Fitting a nanobody to a Pseudomonas DUF2750 protein

A surface that mixes nonpolar side chains with carboxylates sets a binder two tasks. It must cover the nonpolar groups, and it must give the nearby charges either polar partners or continued access to water. The target here, a DUF2750 domain-containing protein from Pseudomonas, presents such a surface. All the structures and effects described are computational predictions, assessed at the interface rather than measured.

The target sequence is MSRDDRLDYFLHKVSDFEEVWGLHDNGWATSGFADGEAVPFWPEAALAMSCATAEWSGYEARSIPLGDFLVKWLPGMQADRRVCQVFPVPQCQGLVMTADDLARALWQVMD

The starting binder, a nanobody of 112 residues, is EVQLVESGGGLVQAGGSLRLSCVASGITGDTSPMAWYRQPPGNERDWVATITNRKKLYADSVKGRFTVSRDNAKNTLYLQMNSLEPEDTATYYCWDYKRKIWGQGTLVTVSS

Numbering is sequential along each chain and follows no antibody scheme. The target's site includes helical residues L66, G67, V71, W107 and M110, with acidic E18 and D111 in loops. The binder meets it through its three variable loops, CDR1 to CDR3, and part of its framework. Each candidate is compared with the parent, the best design so far.

The first candidate carries T31->H in CDR1, where the threonine only grazes target D111. The predicted hold on the target is neither tighter nor looser. Histidine makes the same marginal contact, so the position seems to contribute little with either residue. The parent stays.

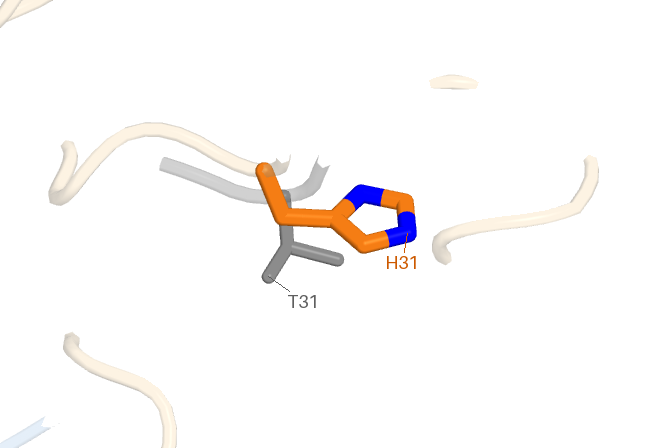
T31->H, with the old side chain in gray and the new one in orange; target residues, blue in these close-ups, are too distant to appear here. Each close-up shows one of several predicted models, with close polar atoms joined by dashes; the description keeps to bonds found in a majority of the models.

K55->D alters CDR2. The lysine forms a salt bridge with target E18, hydrogen-bonds to the backbone of S15, and packs against E18 and M110. Put simply, the edit is predicted to make the binder stick far less tightly. No reliable bound arrangement emerges, probably because a short, negative side chain cannot replace a long, positive one beside a glutamate. The edit is discarded.

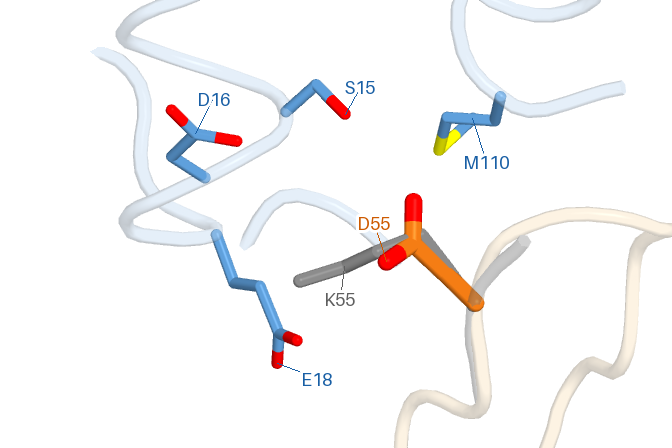
K55->D, laid onto the parent's pose, with target S15, D16, E18 and M110.

L57->R replaces a CDR2 leucine that rests against target E18 and L66. This variant loses a great deal of predicted affinity and cannot be placed with confidence. Arginine might in principle pair with E18, but the result suggests that leucine's fit against L66 is worth more than an added charge. Leucine stays.

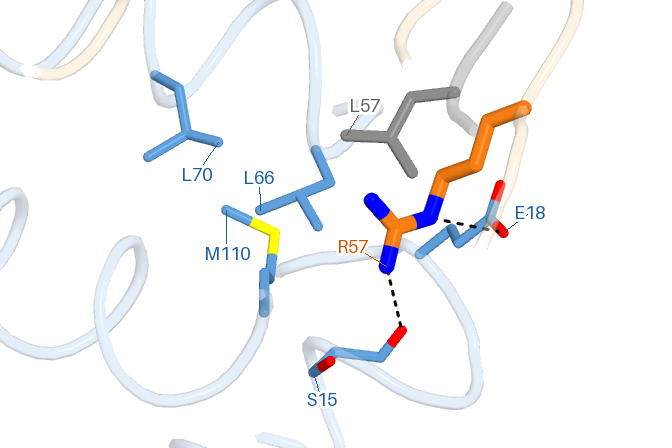
L57->R near target E18, L66, L70 and M110.

R54->D changes a CDR2 residue that packs on target M110 and D111, hydrogen-bonds to the backbones of V109 and D111, and shares a main-chain hydrogen bond with M110. The modelled interaction is severely undermined, and the edit is rejected. The binding geometry becomes uncertain, plausibly because the new carboxylate is repelled by target D111.

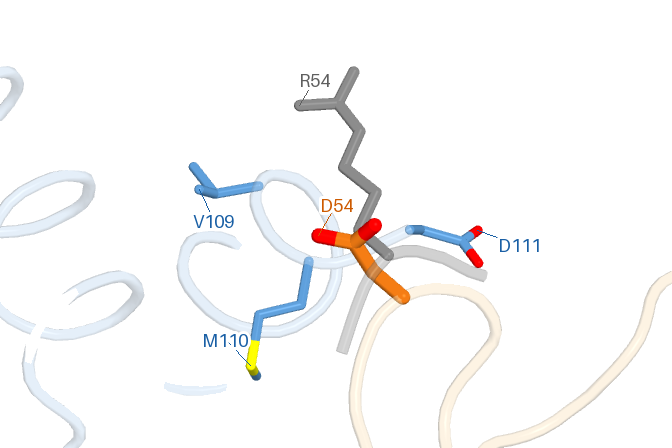
R54->D beside target V109, M110 and D111.

K55->I returns to the lysine that links target S15, E18 and M110. Predicted binding is greatly impaired, with no dependable pose. Isoleucine offers a nonpolar surface but neither a charge nor a side-chain hydrogen bond, so packing alone appears insufficient here. The parent is unchanged.

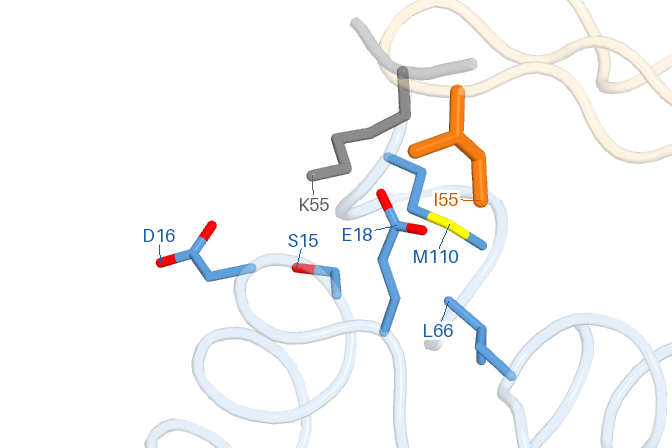
K55->I among target S15, D16, E18, L66 and M110.

K55->E puts glutamate in place of that same salt-bridging lysine. With this edit, the binder is expected to bind much worse, and again no convincing complex forms. Glutamate has more reach than aspartate but still sets a negative charge against target E18. All three replacements remove the positive amino group, which is the likeliest common cause. Lysine is kept.

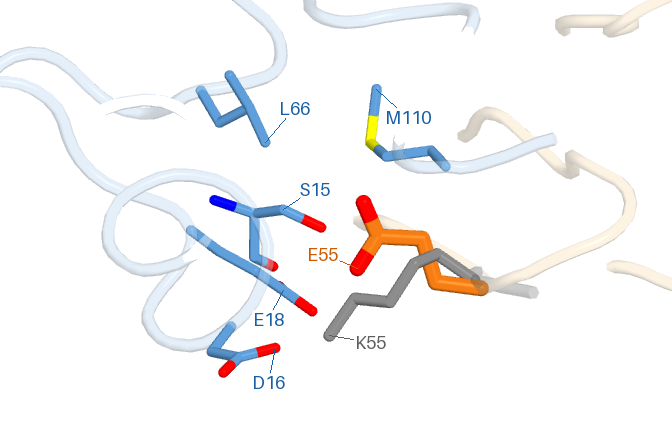
K55->E, superposed on the parent's pose, with target S15, D16, E18, L66 and M110.

N53->F edits a CDR2 asparagine that hydrogen-bonds to target D111 and packs against it. The computed hold becomes far looser, and the binder's position is poorly defined. A phenyl ring is bulkier than an amide and cannot donate the hydrogen bond, which probably makes it a poor neighbor for an aspartate. The edit is dropped.

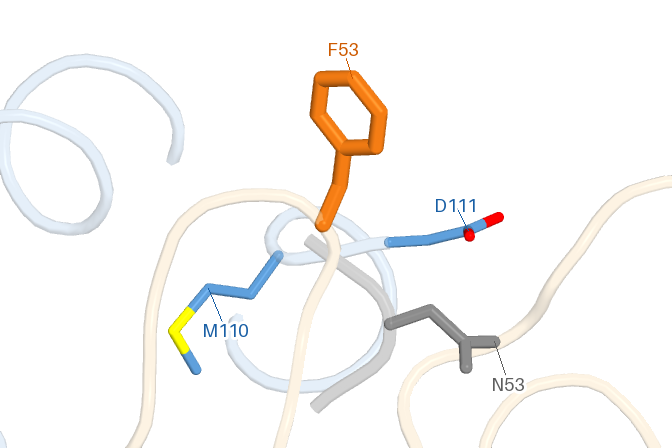
N53->F beside target M110 and D111.

P33->G removes a CDR1 proline ring that lies against target W107. The binder is predicted to stick about as well as before. Glycine scarcely reaches the tryptophan, but binder W95 now packs on it and may make up the difference. With no clear gain, the parent keeps proline.

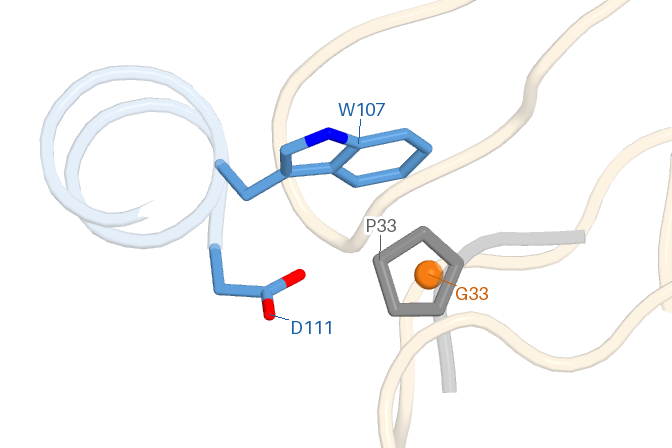
P33->G with target W107 and D111.

T52->L changes a CDR2 threonine that packs on target W107 and hydrogen-bonds to the backbone of M110. The variant gains predicted affinity and becomes the parent. Leucine gives up the hydrogen bond but packs against target L70, W107 and M110. Elsewhere, binder Y37 gains a hydrogen bond to target D68 and contact with K72, while binder T50 leaves W107 and bonds to the backbone of G67. Binder N53 loses its packing on D111, and binder R54 its main-chain bond to M110. The gain may therefore reflect this wider resettling as much as the leucine itself.

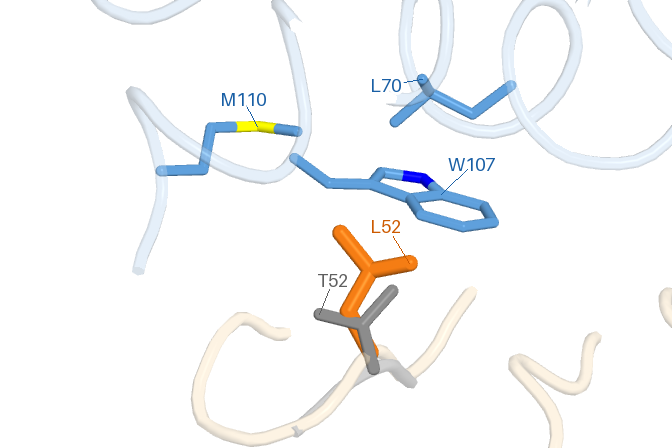
T52->L with target L70, W107 and M110, the old binder laid onto the new pose.

Y97->I alters CDR3, where the parent's tyrosine now packs against target L70, V71, P75 and W107. The predicted interaction is badly weakened, leaving no trustworthy pose. Isoleucine branches close to the backbone and may fit this spot poorly, although there are no reliable contacts to confirm it. Tyrosine stays.

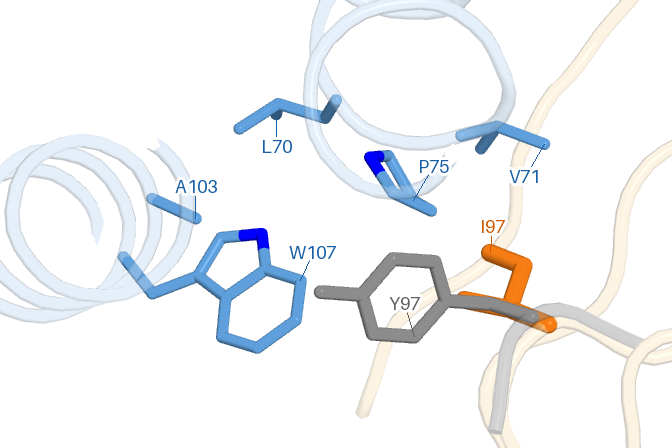
Y97->I near target L70, V71, P75, A103 and W107.

Y97->R replaces the same tyrosine on that nonpolar patch. Modelled binding is roughly preserved, and the parent stands. Arginine packs only on target W107, and the pose shifts. Binder W47, T50 and N53 gain packing on target V71, W107 and D111, respectively, while binder P33 leaves W107 and Y37 leaves D68 and K72. These exchanges apparently balance.

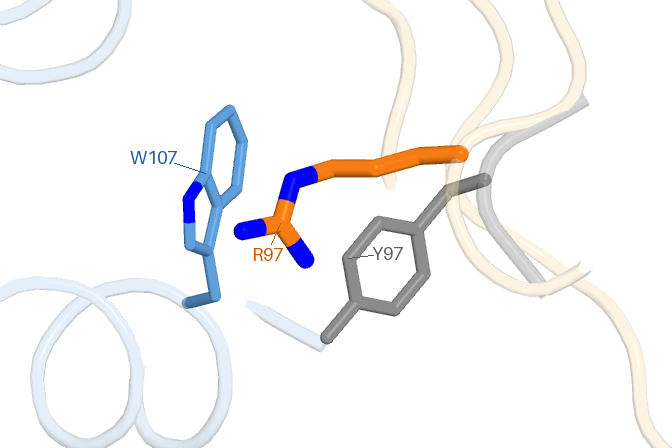
Y97->R against target W107, the old binder laid onto the new pose.

L57->V shortens the leucine, which in this parent touches target E18, L66 and G67. The binder is expected to bind far worse, and its placement becomes doubtful. Valine is nonpolar too, so hydrophobicity alone seems inadequate. Together with the arginine result, this points to a need for leucine's particular reach and shape. The edit is not kept.

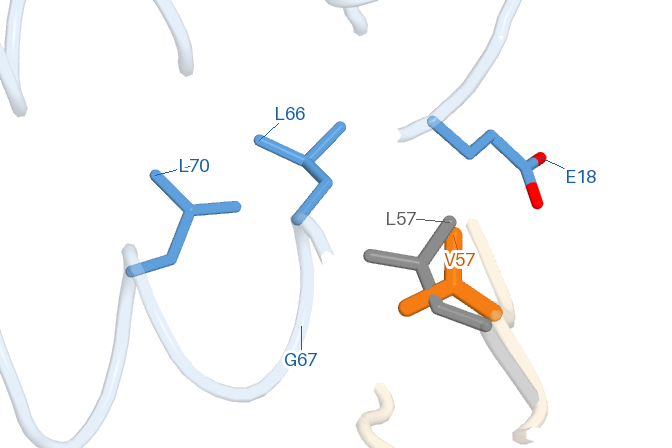
L57->V near target E18, L66, G67 and L70.

R54->N replaces an arginine that, in the current parent, has no stable contact with the target. The predicted hold is tighter, and this candidate becomes the parent. Asparagine hydrogen-bonds to target D111 as binder N53 loses its own bond to that residue, and binder W95 gains contact with target K72. Asparagine resembles aspartate in size but is neutral and can donate hydrogen bonds. Although the two were tried in different parents, the contrast suggests that position 54 needs to avoid negative charge more than it needs positive charge.

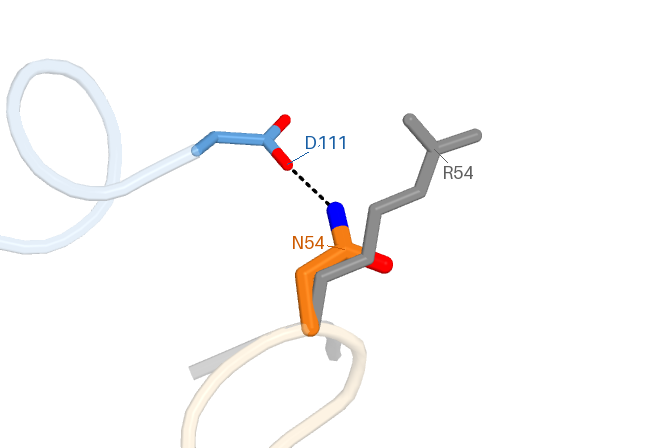
R54->N beside target D111.

P33->R puts a long, charged side chain where proline touches target W107. The binder is predicted to stick much less tightly. Arginine still packs on W107, and the only loss elsewhere is the contact between binder W95 and target K72, so the contacts do not explain so large a drop. Since glycine was tolerated earlier, bulk or charge may be the difficulty. Proline stays.

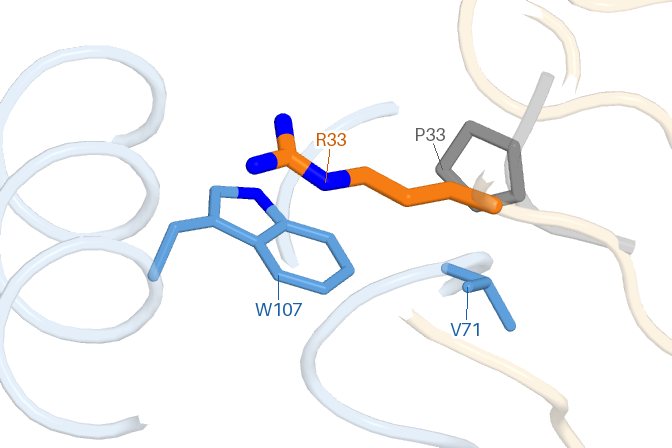
P33->R with target V71 and W107.

T50->I changes a CDR2 threonine that touches target G67 and hydrogen-bonds to its backbone. The variant gains computed affinity and is carried forward. Isoleucine packs on target W107, and the pose shifts. In the framework, binder D46 forms a salt bridge with target K72, and binder W47 leaves P65 to hydrogen-bond with D68 and pack on V71. Binder Y37 loses its contacts with D68 and K72. A nonpolar side chain suits the tryptophan, and the new framework contacts probably help as well.

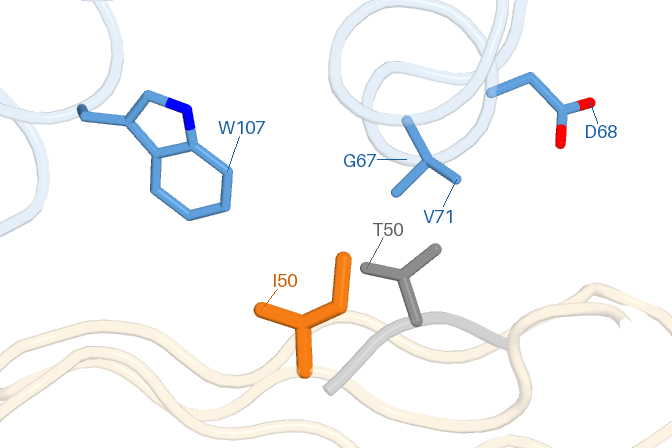
T50->I with target G67, D68, V71 and W107.

Y97->S trims the CDR3 tyrosine, whose packing is now confined to target W107. The modelled interaction is undermined, so the edit is rejected. Serine makes no lasting contact, and binder Y37 loses its packing on target V71. That secondary loss may contribute, but the cause is uncertain.

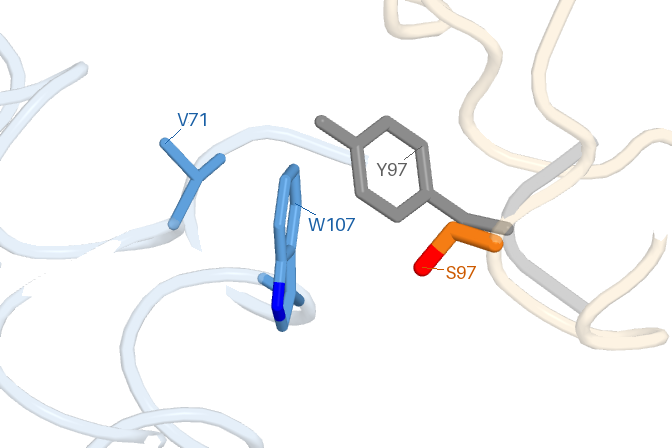
Y97->S near target V71 and W107.

L52->T restores the original threonine in place of a leucine that now packs on target W107, M110 and D111. Predicted binding is improved, and this candidate becomes the parent. Threonine retains packing on W107 and M110 and recovers the hydrogen bond to the M110 backbone. The opposite edit helped earlier, but positions 50 and 54 have since changed. One reading is that, with binder I50 covering W107, a hydrogen bond is worth more here than extra nonpolar bulk.

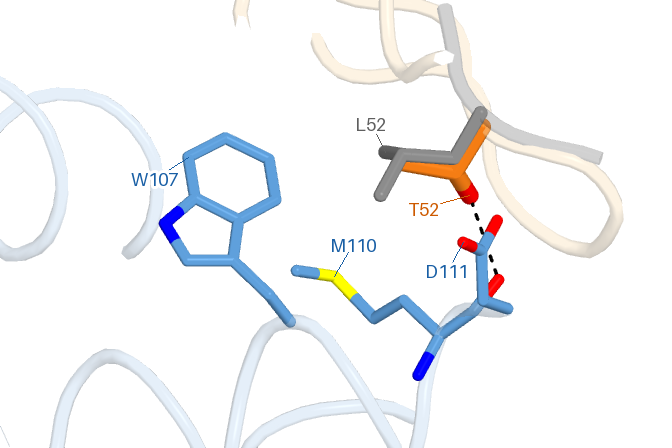
L52->T with target W107, M110 and D111.

Y97->G removes the side chain that packs on target W107 altogether. The binder is expected to bind about the same, so the parent is retained. Glycine makes no consistent contact. Binder S32 gains a hydrogen bond to target D111, while binder D30 and D46 approach the like charges of target D111 and D68. The tyrosine's packing thus seems dispensable in this parent, and the contacts do not readily explain why glycine and arginine are tolerated where serine and isoleucine, in their respective parents, are not.

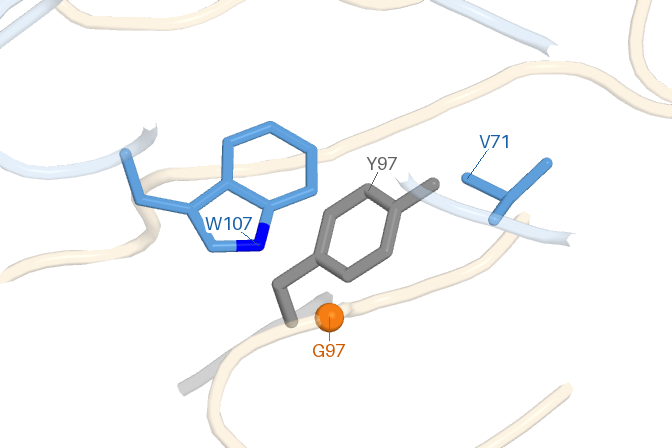
Y97->G near target V71 and W107.

The best design overall carries T50->I/R54->N, with position 52 back at threonine. It has a confidently modelled interface and is predicted to bind far better than the starting binder.

Its sequence is EVQLVESGGGLVQAGGSLRLSCVASGITGDTSPMAWYRQPPGNERDWVAIITNNKKLYADSVKGRFTVSRDNAKNTLYLQMNSLEPEDTATYYCWDYKRKIWGQGTLVTVSS

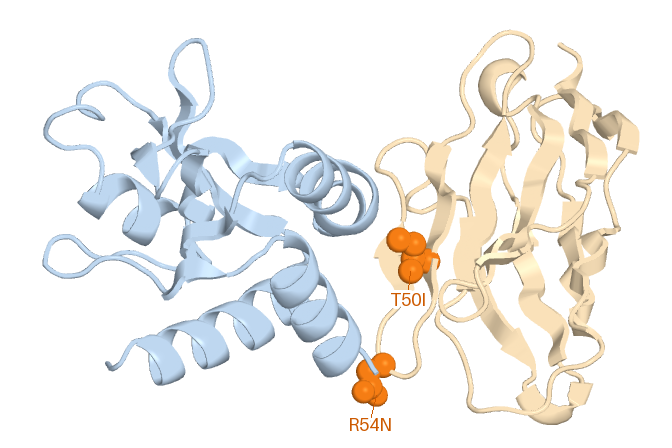
The final complex, with the target in pale blue, the binder in pale orange, and the side chains changed by T50->I/R54->N as orange spheres.

For this target, the predictions favor surrounding W107 with binder P33, I50, T52 and Y97. Position 50 does well with a branched nonpolar side chain, and alongside I50 and N54, position 52 does best with a threonine that bonds to the backbone of target M110. The acidic residues call for different partners: a positive lysine at binder position 55 for target E18, and neutral amides at 53 and 54 around target D111. Leucine at binder position 57 fits against target L66. The framework completes the interface, with binder Y37 and W47 on target V71, W47 bonded to D68, and D46 paired with K72, although these positions were never edited.

The predictions argue against acidic residues at binder positions 54 and 55, isoleucine at 55, phenylalanine at 53, arginine at 33, and arginine or valine at 57. Position 97 follows no simple rule, but isoleucine and serine are disfavored and no replacement tried improves on tyrosine. Because the pose can shift, a preference found in one parent is worth testing again once its neighbors change.